Biochemist: The target is a type 1 glutamine amidotransferase from Nocardioides.

Target sequence: MAARVLVVQHQDSCPPALIGEWLTEAGLVLDVRRPDLGEDLPDDLEAHDALLVLGGAMDAVDEAGHPWLTTTVSLLRRAVAEEVPTWGVCLGHQLLARACGGVVDRNPRGRQVGVLPMGWTPAAAEDLLVGDLAAAATAARCLQWNQDIVVEVPSSAVVLARTAADEPQVVRFAPRAWGVQAHPEAGPSLV

Starting binder: GLSKILKKAIKFLEKVIRAIRDGKIDEFDFDELSVENFKDEENFNEEDEQIIEAARRIAKFAKRQAKKNKKRALFLLVILLWQNQQQFLPENQ

Backbone model:
């Protein structure tokens, strides 16, 4: 059976895009769910081999306005506990932080838009996923489009990269779960 | 643009993806991409060496993951390739 990725897409303008194309070309099957359109999210990950939670314009803590965020955080908690490979992008990164006990709030510097430098932390060099990238690069860039950030990372998480203003940009929340605040799939021309 | 070595490293990792997908990772020739193949080239530098070594470590990581769970290894490797490609994009075109 082909590997199945549960993909949580929160809105039309934040599709899987290039990462979806590469996953499909690698032979993985995308199970894309649109809870913003009323599609059900599964109660567990027994039928899935990985979880990808995409970005969106919702406030990560506004479960009253967007009830599926509650289910999404529950799935993220399960993925972490079961060591199901997990990647969270932008809103998905923030929801993963919440799932692991972190705090998401308004960026005190306001909305951040553009290609910004970020610095790898010393811990990044030892990370199994990004370590060789961090060791080879003295500077990195990321595309940001955010109003909220993770203001308190969970105590068990490792910050792998942050901006000059100490904003977390790449975080390992668990042995198989990472989040990226920026949209690495979008090039600078989108700014 | 991407450097010559980075392009070769990306193609190497795409082959690793296919080897895992097809159940042939145990037969995969990790030395297909090696510093020895390029060290005498005129413009080969320390960054190129680091790229090759990073790609090889990523490939070996992917093999270890595939022994545990092939399906999960494919996801992780594709995400890693996607993340690495985006980190090196030029600022303007």
């Amino acid at each position: 059976m082909a590997a199945r990725v549960l993909v949580v897409q929160h809105q039309d303008s934040c599709p899987p895009a290039l990462i979806g194309e590469w996953l499909t070309e690698a032979g993985l099957v995308l199970d894309v769910r649109r809870p913003d359109l009323g599609e059900d999210l599964p109660d567990d990950l027994e039928a899935h081999d990985a979880l990808l939670v995409l970005g969106g314009a919702m406030d990560a803590v506004d479960e009253a306005g967007h009830p599926w965020l509650t289910t999404t955080v529950s799935l993220l908690r399960r993925a972490v506990a079961e060591e199901v490979p997990t990647w969270g992008v932008c809103l998905g990164h923030q929801l993963l932080a919440r799932a692991c006990g972190g705090v998401v709030d308004r960026n005190p510097r306001g909305r951040q838009v553009g290609v910004l430098p970020m610095g790898w932390t010393p811990a990044a060099a030892e990370d199994l996923l990004v370590g060789d990238l961090a060791a080879a690069a003295t500077a990195a860039r990321c595309l940001q489009w955010n109003q909220d950030i993770v203001v308190e990372v969970p105590s068990s998480a490792v910050v792998l990269a942050r901006t000059a203003a100490d904003e977390p940009q790449v975080v390992r929340f668990a042995p198989r779960a990472w989040g990226v605040q920026a949209h690495p799939e979008a090039g600078p021309s989108l700014v | 643009g991407l450097s010559k070595i980075l392009k070769k490293a990306i193609k190497f990792l795409e082959k690793v993806i296919r080897a895992i997908r097809d159940g042939k990772i145990d037969e995969f020739d990790f030395d297909e991409l090696s510093v020895e193949n390029f060290k005498d080239e005129e413009n080969f530098n320390e960054e190129d060496e680091q790229i090759i070594e990073a790609a090889r470590r990523i490939a070996k990581f992917a093999k270890r993951q595939a022994k545990k769970n092939k399906k999960r290894a494919l996801f992780l490797l594709v995400i890693l390739l996607w993340q690495n490609q985006q980190q090196f994009l030029p600022e303007n075109q």

All structures and binding effects here are predictions, not measurements, and may be mistaken.

How does the binder mutant K71Q+L74W fare?

Structural biologist: It underperforms the starting design in silico. Both replacements are in helix 3, but neither design is placed reliably on the target, so contacts cannot explain the difference.

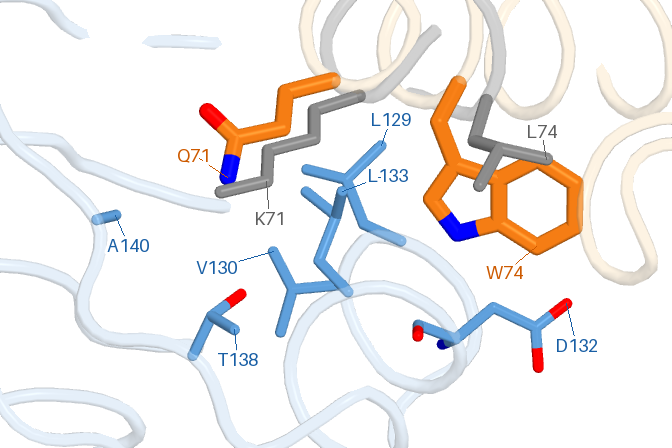
K71Q+L74W near target L129, D132 and L133, with the old binder overlaid on the new pose, old side chains gray, new ones orange and target residues blue. Dashes in these pictures mark polar contacts in a single prediction; only those that persist from model to model count as bonds in the text.

Biochemist: What about R21I+L74I?

Structural biologist: We expect a weaker binder. Helix 1 loses a positive charge and helix 3 gains a beta-branched residue, with the pose still uncertain.

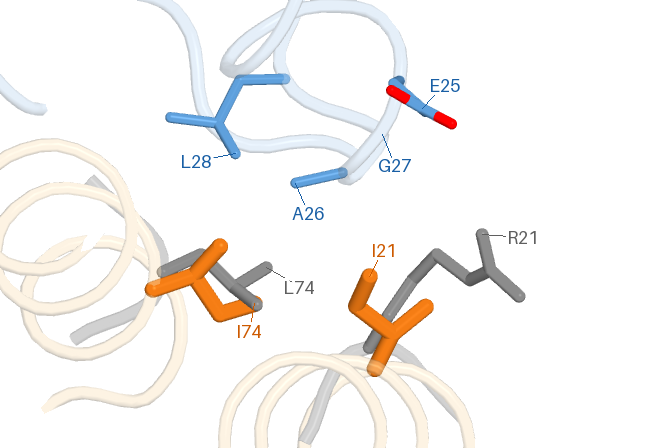
R21I+L74I with target E25, A26, G27 and L28.

Biochemist: And K71E+I79S?

Structural biologist: This also underperforms in silico. It reverses a charge and removes a hydrophobic side chain in helix 3, without yielding a trustworthy interface.

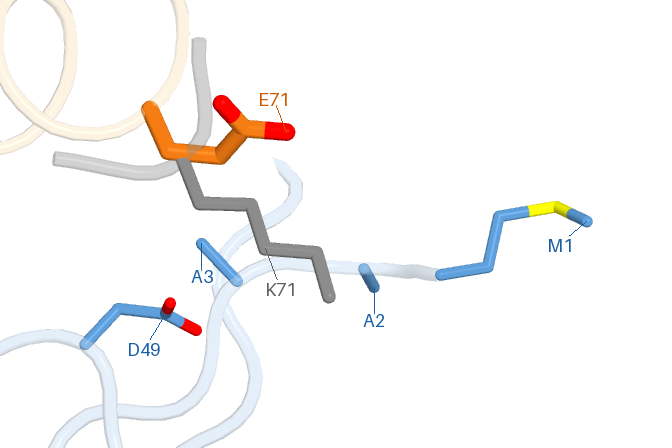
K71E with target M1, A2, A3 and D49.

Biochemist: What does F61W+L74V do?

Structural biologist: Predicted binding is about unchanged. With a larger ring in helix 2 and a smaller side chain in helix 3, placement remains unresolved.

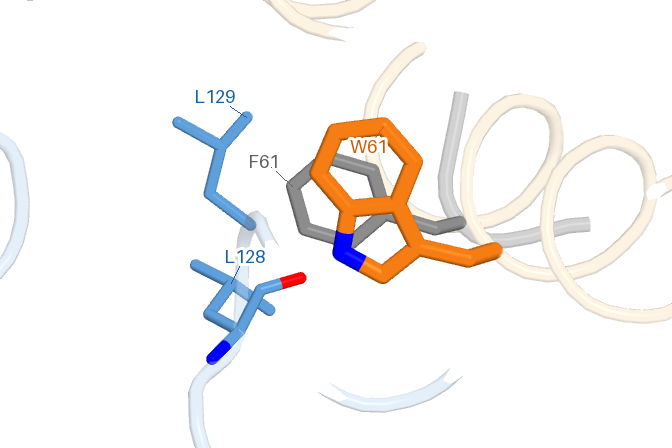
F61W with target L128 and L129.

Biochemist: And L74V+I79K?

Structural biologist: That is expected to be a weaker binder. Lysine puts a charge at a hydrophobic position in helix 3, but there is no dependable pose to interpret. The starting design remains the current lead.

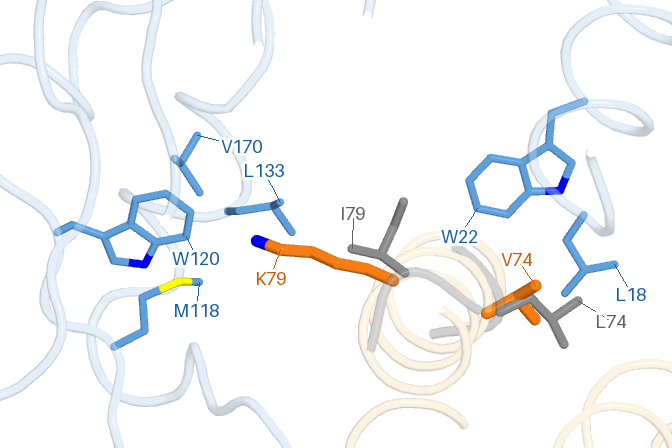
L74V+I79K near target L18, W22 and L133, with the old binder overlaid on the new pose.

Biochemist: How about R72F+Q85R?

Structural biologist: It outperforms the start by a wide margin in silico and becomes the current lead. A credible pose appears, with both replacements in helix 3. F72 rests against target P85, L128 and R176, while R85 meets target L18. A phenyl ring plausibly suits that largely nonpolar patch better than arginine, which could also repel R176, though this mutant cannot separate the two replacements.

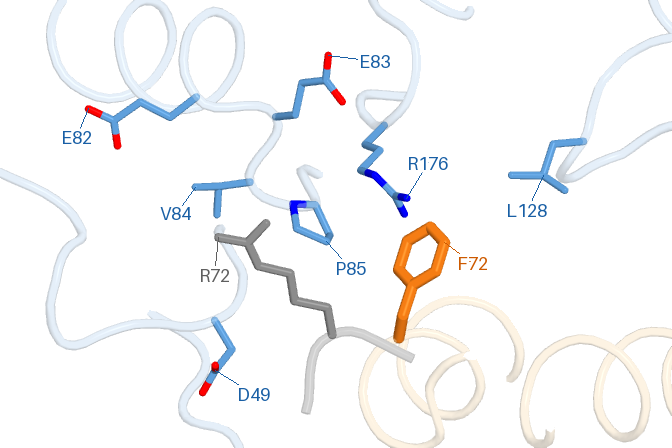
R72F with target P85, L128 and R176.

Biochemist: On that background, what does R21Q+E91N give?

Structural biologist: A much weaker binder is expected. In helix 1, R21 hydrogen-bonds to the target's E25 backbone and lies against A26 and G27; glutamine bonds to the A26 backbone instead and loses G27. In the terminal loop, E91 leans on target R141, which asparagine only grazes. Binder E14 also loses target W22. Both shorter, neutral side chains may hold the interface edges less well.

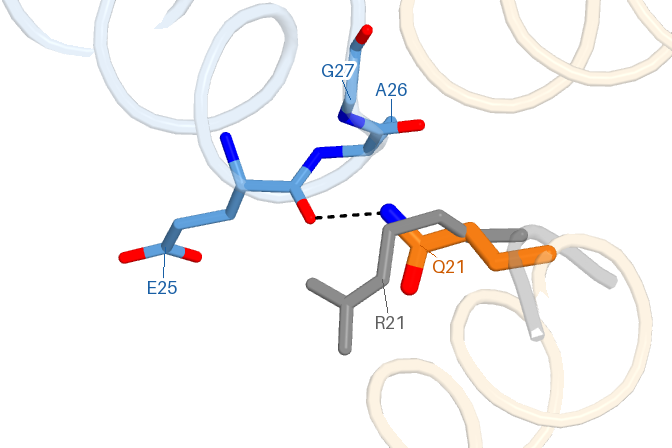
R21Q with target E25, A26 and G27.

Biochemist: What happens with A54S+L81D?

Structural biologist: It underperforms badly in silico. A54, in helix 2, brushes target L133 and A136, whereas serine makes no lasting contact. L81, in helix 3, sits against target W22; aspartate instead forms a salt bridge with target R176. Binder E14 loses W22 too, and F75 loses target L28. The new ion pair apparently cannot make up for the lost packing.

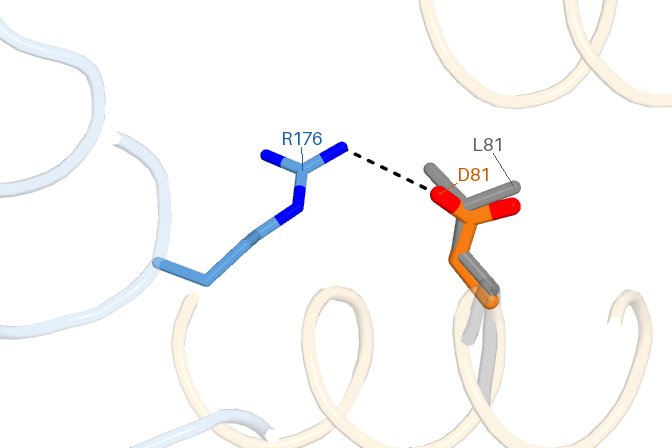
L81D with target R176, the old binder overlaid on the new pose.

Biochemist: And I79T+P90Q?

Structural biologist: This is expected to be a far weaker binder. I79, in helix 3, spans target W87 and L129, but threonine reaches only W87. In the loop, Q90 meets target V115 and R141 more fully than proline does, yet binder E47 loses its salt bridge to R141. Reduced hydrophobic cover or a floppier loop could be responsible.

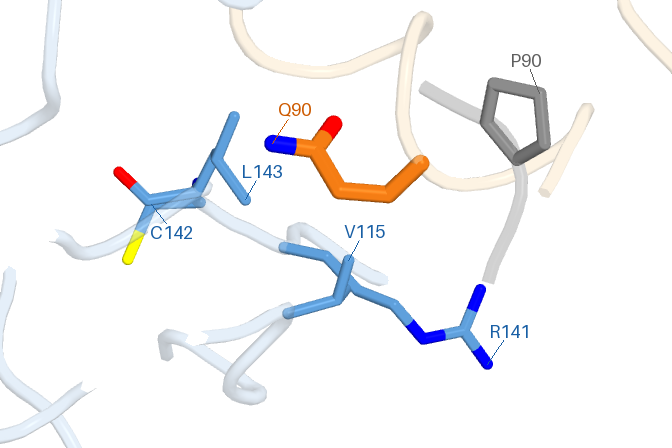
P90Q with target V115, R141, C142 and L143.

Biochemist: What about Q50S+L80F?

Structural biologist: It underperforms heavily in silico, and the pose becomes unreliable. In the current lead, Q50 of helix 2 hydrogen-bonds to target T138, and L80 of helix 3 nestles against target L129 and L133. Serine may be too short, or phenylalanine too bulky.

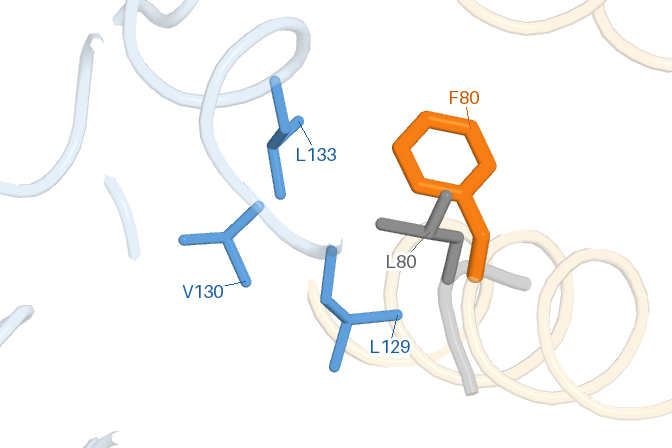
L80F with target L129, V130 and L133.

Biochemist: How does L76W+N84K compare?

Structural biologist: Again we expect a much weaker binder. Both sit in helix 3. Tryptophan keeps leucine's contacts with target L129 and W178 and adds P85, while lysine engages target L133 more than asparagine does. However, binder F72 loses target L128 and I79 loses L129, suggesting that the big ring displaces its neighbors.

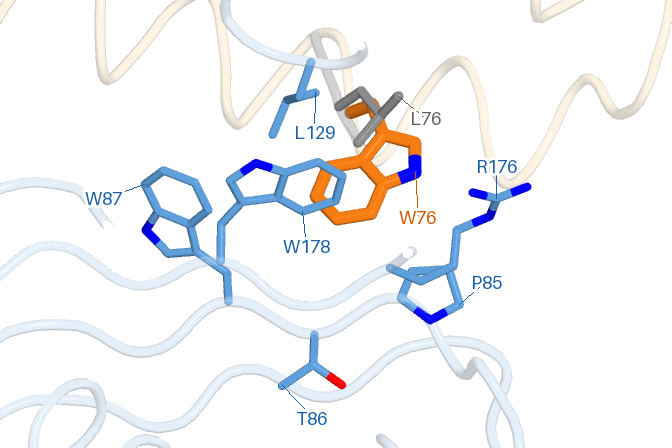
L76W with target P85, L129 and W178.

Biochemist: And W82F+Q87T?

Structural biologist: It outperforms the current lead in silico and takes its place. In helix 3, F82 keeps tryptophan's contacts with target I19, W87 and P184, trading W22 for V180. T87 gives up glutamine's hydrogen bond to target W120 but retains L133, A140 and a backbone hydrogen bond with R141. Elsewhere, binder F72 gains target W178 and Q50 gains A136, though F88 loses a backbone bond to R141. The smaller pair may let the helix seat better; their separate shares are unknown.

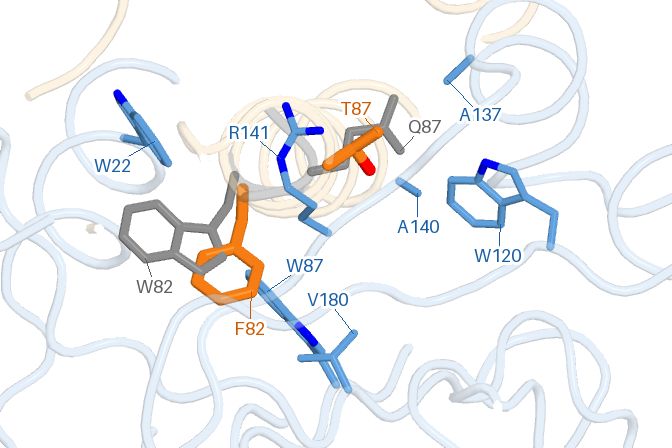
W82F+Q87T with target W22, W87, W120, A140, R141 and V180.

Biochemist: From there, what does I10Y+F88L do?

Structural biologist: It underperforms sharply in silico. I10, in helix 1, skims target W22, and F88, in helix 3, covers target A137; neither replacement keeps a consistent contact. The binder shifts, with E14 losing target W22 and I17 losing target E25. Either replacement might trigger that movement.

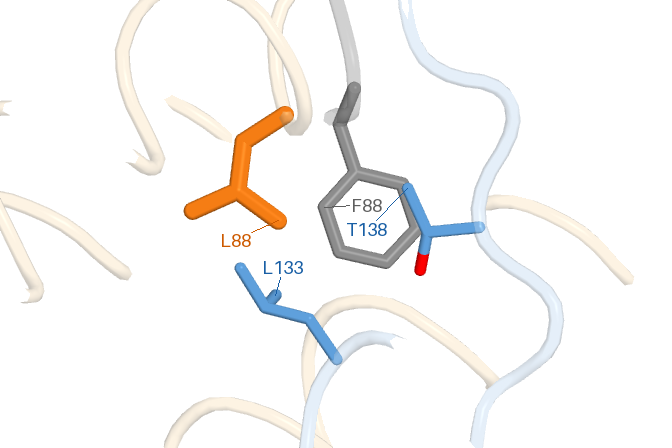
F88L with target L133 and T138, the old binder overlaid on the new pose.

Biochemist: What about I17R+E91Y?

Structural biologist: The expectation is a far weaker binder, with no dependable placement. In the current lead, I17 of helix 1 lies against target E25 and A26, and loop residue E91 forms a salt bridge with target R141. Tyrosine cannot supply that charge, and arginine may fit poorly in isoleucine's place. Both mutants lacking E91 fare poorly, but each carries another replacement.

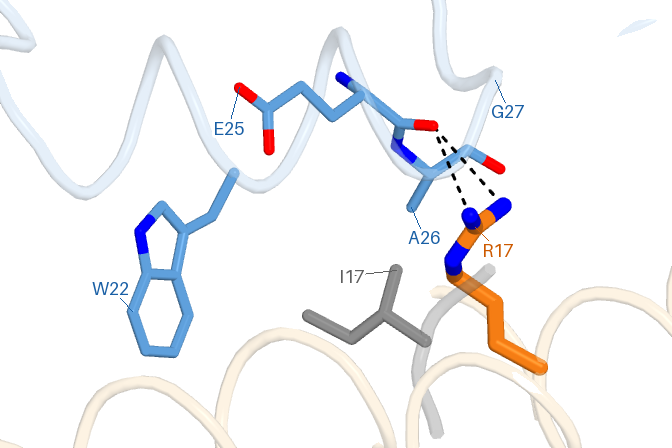
I17R with target W22, E25, A26 and G27.

Biochemist: And N84L+R85Q?

Structural biologist: It performs about equally in silico, so the current lead stays. Position 84, in helix 3, only grazes target L133 either way. R85 contacts target L18 and A186 and hydrogen-bonds to the A186 backbone, whereas glutamine just brushes L18 and W22. Since this restores the original Q85, F72 may account for more of the earlier gain, although L84 could be compensating.

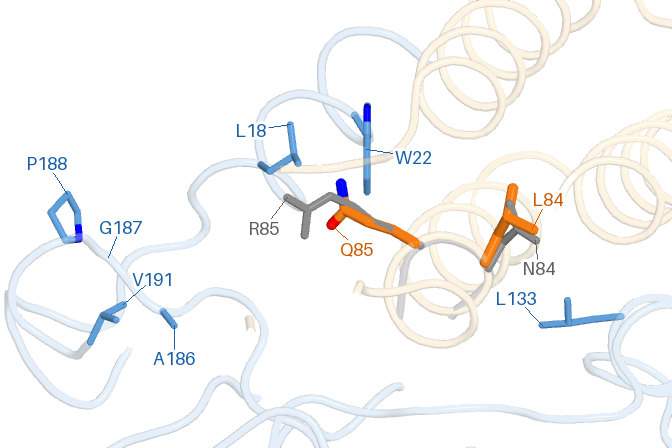
N84L+R85Q with target L18, W22, L133 and A186.

Biochemist: What does L2M+L74V give?

Structural biologist: A far weaker binder is expected, and the pose is no longer credible. L2, in the opening loop, has no persistent target contact, while L74, in helix 3, touches target A26. Valine's shorter reach and lower helix propensity could matter, but it is never tested alone, and its neutral showing alongside F61W comes from a design already lacking a reliable pose.

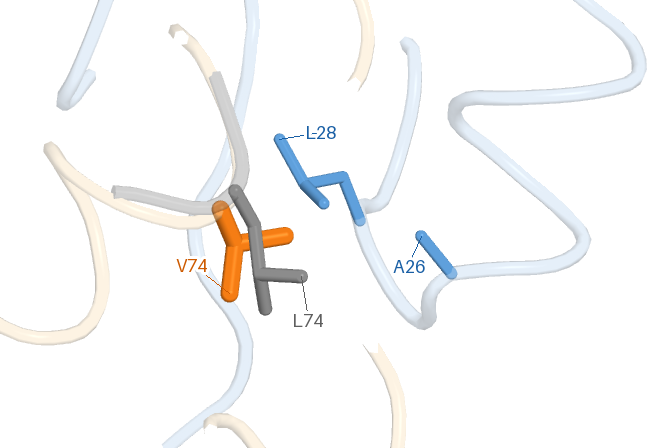
L74V with target A26 and L28.

Biochemist: Which design is best overall?

Structural biologist: The one carrying R72F+W82F+Q85R+Q87T. It far outperforms the start in silico and has a confidently predicted interface.

Final binder: GLSKILKKAIKFLEKVIRAIRDGKIDEFDFDELSVENFKDEENFNEEDEQIIEAARRIAKFAKRQAKKNKKFALFLLVILLFQNRQTFLPENQ

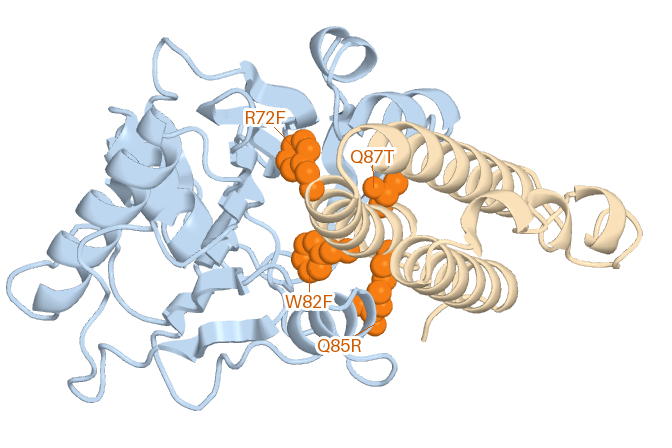
The final complex, with the target pale blue, the binder pale orange and side chains that differ from the start as orange spheres.

Biochemist: So what does this target want from a binder?

Structural biologist: The predictions favor a closely fitted hydrophobic face on helix 3. Phenylalanines at binder positions 72, 75 and 82 cover a surface that includes target P85, W87, W178 and V180. Aliphatic L76, I79 and L80 gather around target L129, while V78 and L81 meet target W22, and L74 meets A26. Farther along, compact T87 bonds to the target's R141 backbone and aromatic F88 covers A137.

Around that core, the models favor polar side chains with matching reach and charge: binder E47 and E91 for target R141, R57 and R64 for D132, R18 and R21 near E25, E14 for W22, and Q50 for T138. Positions 84 and 85 look more tolerant.

With the caveat that every replacement comes paired, the predictions argue against polar residues at 79 or 81, bulky rings at 76 or 80, shortening 21, 50, 74 or 88, and removing the negative charge at 91.